Client: My target is a PH domain-containing protein from Micromonospora: MASTALTADHLHIRFTAGERMWIRREHLTVPLTAVRDATAVTEPLRLARGARSGLAVSGFVKIGTWGVLGGPRQLVSARAGQPGLHLTVDRAVTGYDEILLSDPTAPTVADAIRHATRSRP

The starting design is a 63-residue minibinder: SEEEKEEKMERQRALVAEAIRLIDNNGDNDDEARRRLQAMLDKYPDEEDVVETLKKMLAALEQ

How does it sit?

Consultant: On the binder's first helix, Gln12, Arg13, Val16 and Ala17 cover the target's Val57 to Phe60, while Ile23 and Asp24 meet the start of a target helix, around Gly18. On the binder's third helix, Met57, Ala60 and Leu61 gather around the target's Met21. Every structure and every gain, loss or tie here is computed, not measured.

Client: Does R13A reduce the binder's hold on the target?

Consultant: Yes, the predicted hold drops sharply. Arg13 hydrogen-bonds to the target's Ser58 backbone and lies against Gly59 and Phe60. Alanine, short and without a side-chain donor, keeps only Phe60. The binder's Gln12 also loses the target's Val57.

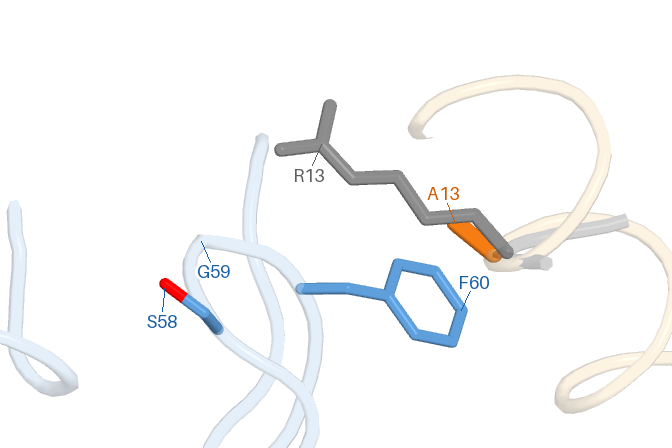
R13A beside Ser58, Gly59 and Phe60, with the old side chain gray, the new one orange and target residues blue. In every panel, a dashed line is a polar contact in that particular model; the text follows the consensus of the predictions, so the two can differ.

Client: Tell me what I23L does to affinity.

Consultant: It lowers predicted affinity greatly. Ile23 nestles against the target's Ala17, Gly18 and Met21. Leucine misses Ala17, and the binder's Arg13 leaves the target's Gly59. Leucine is the same size but branches farther out, so shape probably matters.

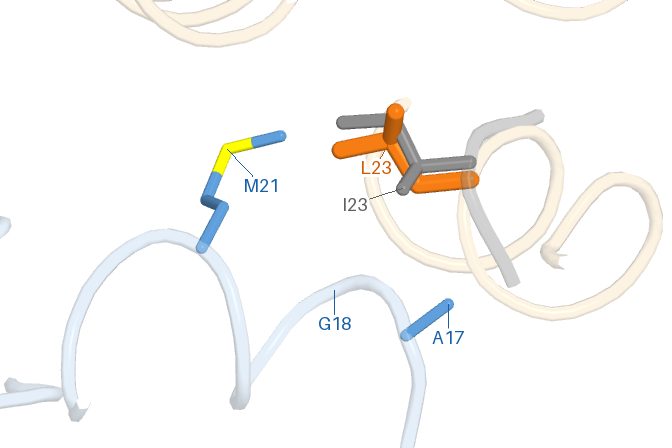
I23L with the target's Ala17, Gly18 and Met21.

Client: I need a binder at least as good as the template, our best so far. Does I20N clear that bar?

Consultant: No, it is predicted to fall far short, with no reliable placement on the target. Ile20 only grazes the target's Leu55 and Arg79, so those contacts explain little. Polar asparagine may disturb the binder's own helix or packing.

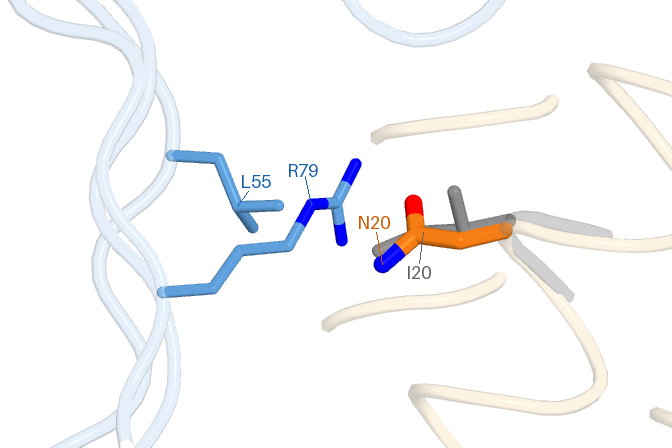
I20N near the target's Leu55 and Arg79.

Client: I'm tempted to drop R13E from the panel. Would I miss a better binder?

Consultant: No, drop it; predicted binding declines. Like alanine, glutamate keeps the target's Phe60 but loses Ser58 and Gly59. Its carboxylate cannot donate a hydrogen bond to a backbone carbonyl, which may be the trouble.

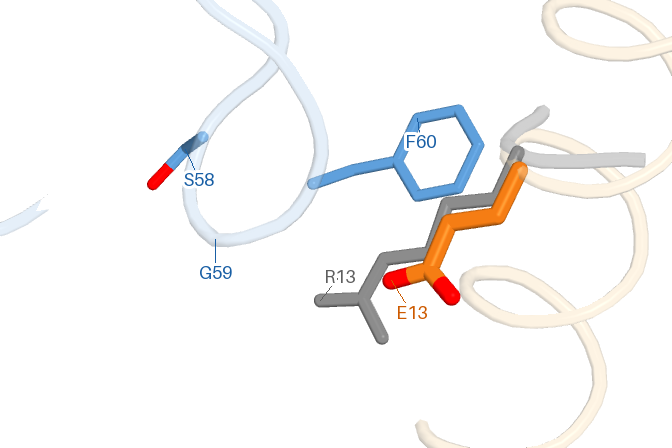
R13E with the target's Ser58, Gly59 and Phe60.

Client: Does I23V loosen the hold?

Consultant: No, the modelled hold becomes firmer, and this mutant becomes the template. Valine retains the target's Ala17, Gly18 and Met21, though the binder's Arg13 loses Gly59, so the contacts don't explain the gain. Perhaps isoleucine's branching, with one carbon fewer, fits more comfortably.

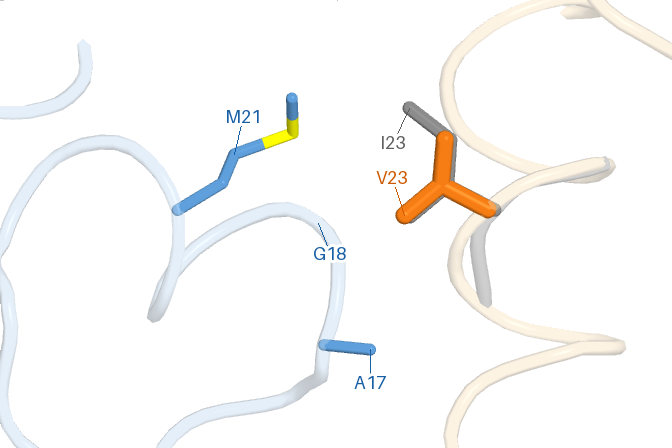
I23V against the target's Ala17, Gly18 and Met21.

Client: What does the A17V mutation do to affinity?

Consultant: It lowers it steeply in the prediction. The binder's residue 17 touches the target's Phe60 either way, but Gln12 loses the target's Val57. The added bulk may nudge the helix out of position.

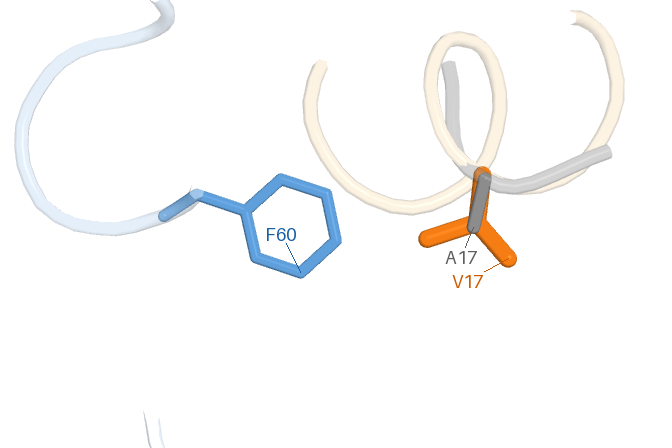
A17V beside the target's Phe60.

Client: Is the V16H mutant at least as good as the template?

Consultant: No, it is predicted to fall short. Histidine keeps valine's contacts with the target's Val57 and Phe60. Elsewhere, the binder's Lys56 gains the target's Trp22, while Gln12 loses Val57. A larger, polar ring probably suits this greasy patch less well.

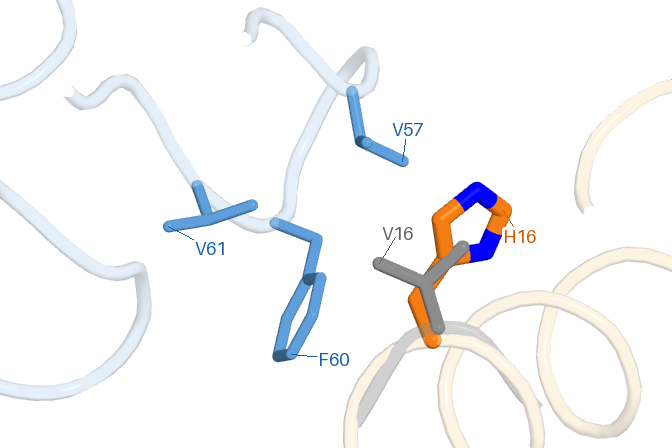
V16H with the target's Val57, Phe60 and Val61.

Client: Would skipping D24Q mean missing a better binder?

Consultant: No, skip it; computed binding falls heavily. Asp24 hydrogen-bonds to the target's Thr16 and the backbone of Gly18, whereas the mutant finds no dependable pose. A short, negative side chain suits the exposed backbone NH groups where a helix begins, and glutamine is longer and neutral.

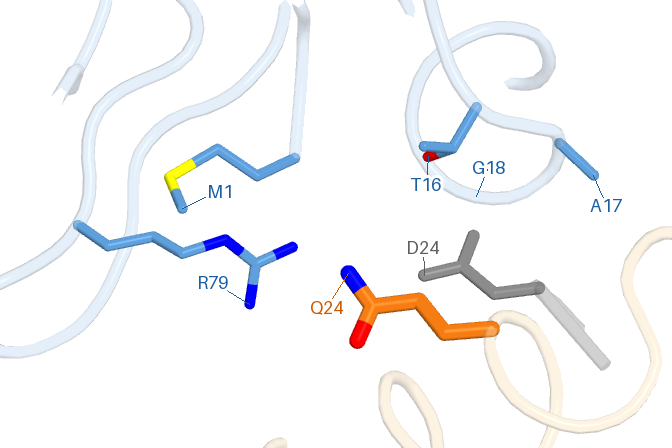
D24Q near the target's Thr16, Ala17 and Gly18.

Client: Does D24P weaken the hold?

Consultant: Yes, severely, according to the prediction, and the docking is again uncertain. Proline's side chain cannot make either of aspartate's hydrogen bonds, and its ring may also distort the binder's helix.

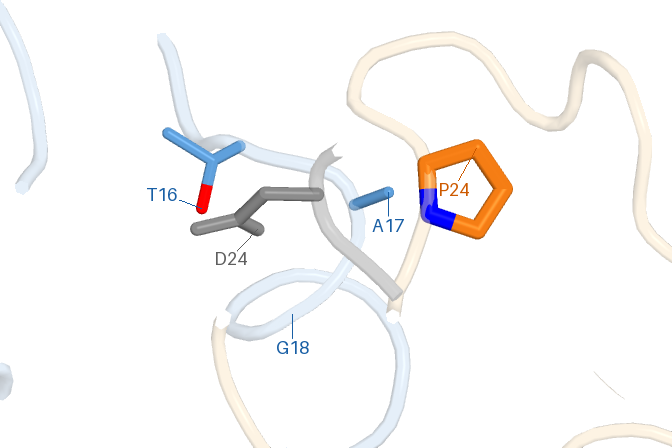
D24P laid onto the template's pose, with the target's Thr16, Ala17 and Gly18.

Client: Tell me how V23T affects affinity.

Consultant: Expected affinity is much lower. Threonine keeps the target's Met21 but loses Ala17 and Gly18. The binder's Ile20 picks up the target's Val61, and Gln12 loses Val57. Threonine is shaped like valine with a hydroxyl replacing a methyl, which suggests this spot needs a nonpolar group.

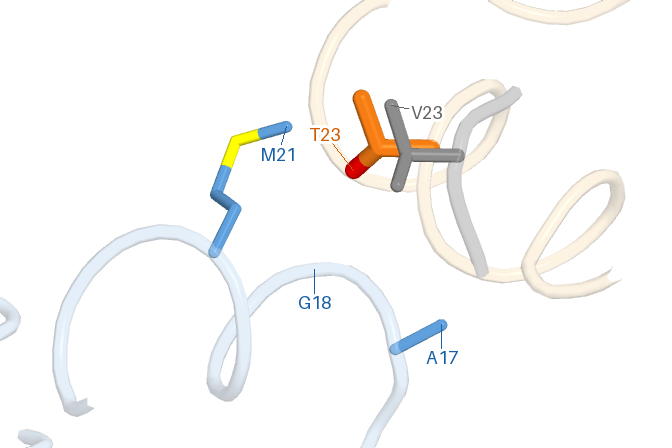
V23T with the target's Ala17, Gly18 and Met21.

Client: Does D24S meet the template's standard?

Consultant: No, it is predicted to miss by a wide margin, with no trustworthy binding position. Serine can hydrogen-bond, but probably lacks the reach and charge that aspartate brings to the target's Thr16 and Gly18.

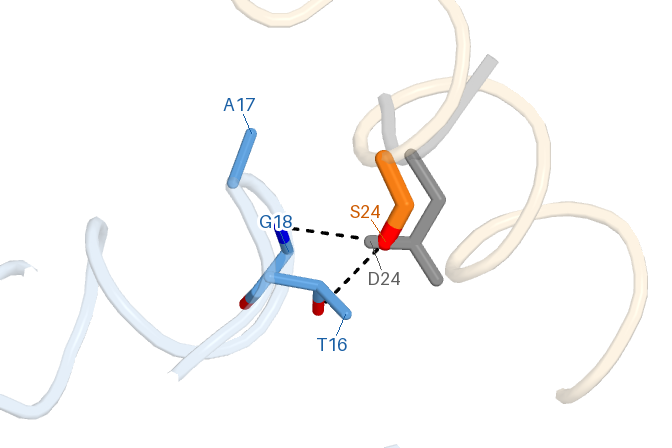
D24S near the target's Thr16, Ala17 and Gly18.

Client: If I leave out A17L, do I lose a better binder?

Consultant: No, leave it out; modelled binding declines, though less than with valine. Leucine touches the target's Phe60 just as alanine does, so the contacts offer no explanation. Space may be tight, with leucine's flexibility and greater ease in helices softening the cost.

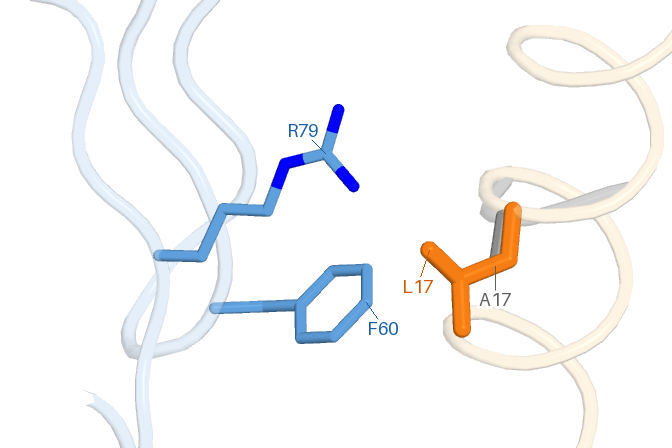
A17L with the target's Phe60 and Arg79.

Client: Does R13H reduce the hold?

Consultant: No, the predicted hold is firmer, so this becomes the template, carrying I23V with it. In the previous template, Arg13 touches only the target's Phe60. Histidine keeps that contact and restores the hydrogen bond to the Ser58 backbone. Its compact ring plausibly presents a donor more steadily than flexible arginine.

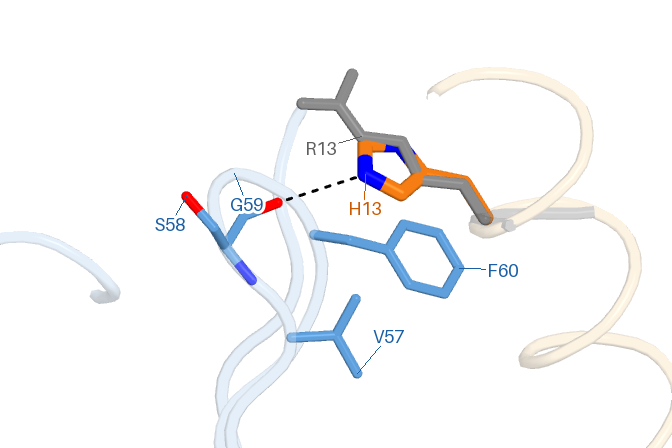
R13H with the target's Val57, Ser58, Gly59 and Phe60.

Client: What does T53W do to affinity?

Consultant: It lowers the computed affinity. The binder's Thr53 only brushes the target's Leu55 and Val57. Tryptophan rests against both, but Gln12 loses Val57. The big ring may win its contacts at the expense of the first helix's fit.

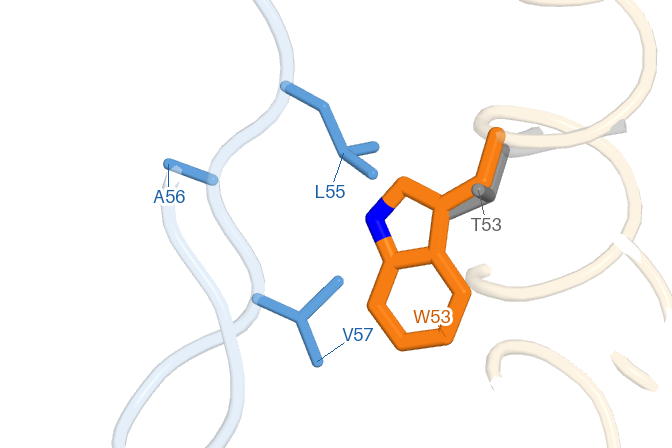
T53W with the target's Leu55, Ala56 and Val57.

Client: Does the A60R mutant clear the template's bar?

Consultant: Yes, it roughly matches it in the prediction, and the template stays. Ala60 now touches only the target's Trp22. Arginine keeps that, and adds packing against Met21 and a hydrogen bond to its backbone. It also brings positive charge near the target's Arg24, which may cancel the benefit.

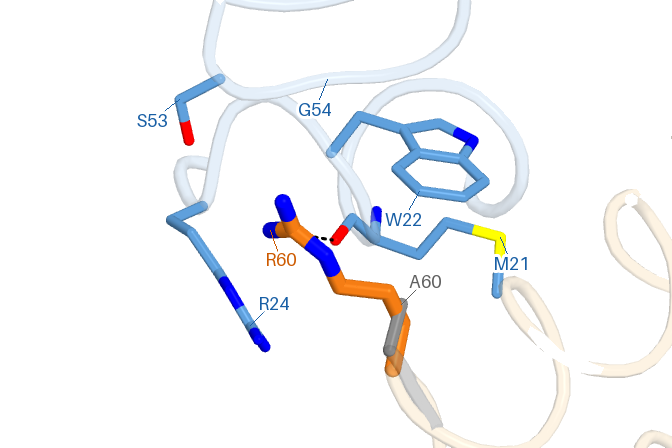
A60R with the target's Met21, Trp22 and Arg24.

Client: I'm tempted to drop A17V on the template that has His13. Would I miss a better binder?

Consultant: No, drop it; predicted binding again falls sharply. Valine still meets the target's Phe60, but the binder's Gln12 loses Val57, His13 loses its bond to Ser58, and Gly27 loses a backbone hydrogen bond to the target's Arg20. Such scattered losses suggest that the binder shifts as a whole.

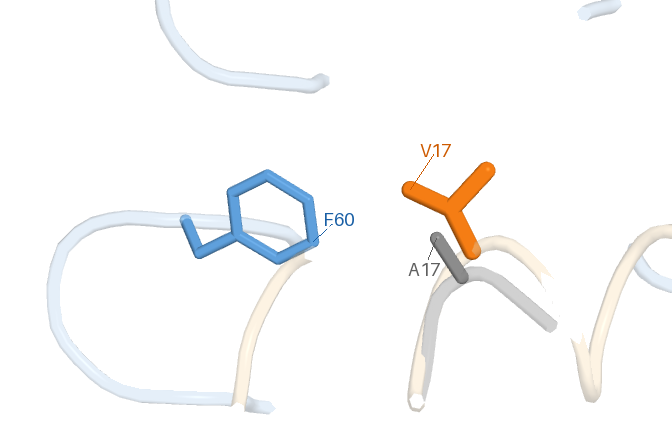
A17V next to the target's Phe60.

Client: Which design comes out best?

Consultant: The one carrying I23V and R13H. It is predicted to bind far better than the start, with a confidently modelled interface: SEEEKEEKMERQHALVAEAIRLVDNNGDNDDEARRRLQAMLDKYPDEEDVVETLKKMLAALEQ

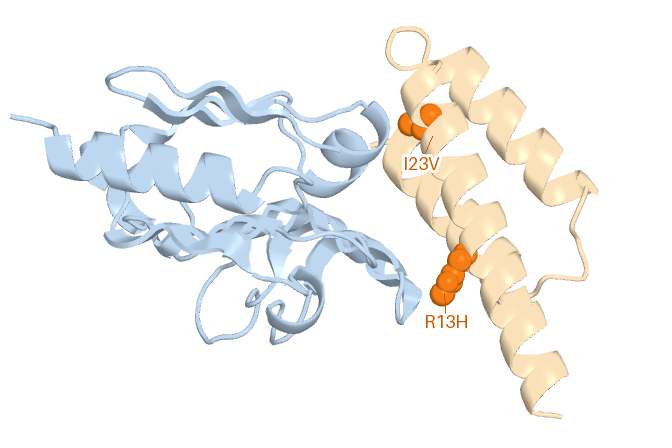
The final complex, with the target pale blue, the binder pale orange and the side chains changed from the start as orange spheres.

Client: So what does this target want from a binder?

Consultant: Against the target's Val57 to Phe60, the predictions favor histidine at binder position 13 to bond with the Ser58 backbone, a compact nonpolar valine at 16 and a small alanine at 17. At the target's helix, they favor valine at 23 and aspartate at 24, where all three replacements fare badly. Isoleucine is worth keeping at 20, despite its slight contact. The binder's Met57 and Leu61 cover the target's Met21, but remain untested.

The predictions argue against alanine or glutamate at 13, extra bulk at 16, 17 or 53, leucine at 23, and polar groups at 20 or 23. Position 60 tolerates arginine without gain. Added contacts alone are a poor guide, and every mutant that pulls the binder's Gln12 off the target's Val57 is predicted to bind worse.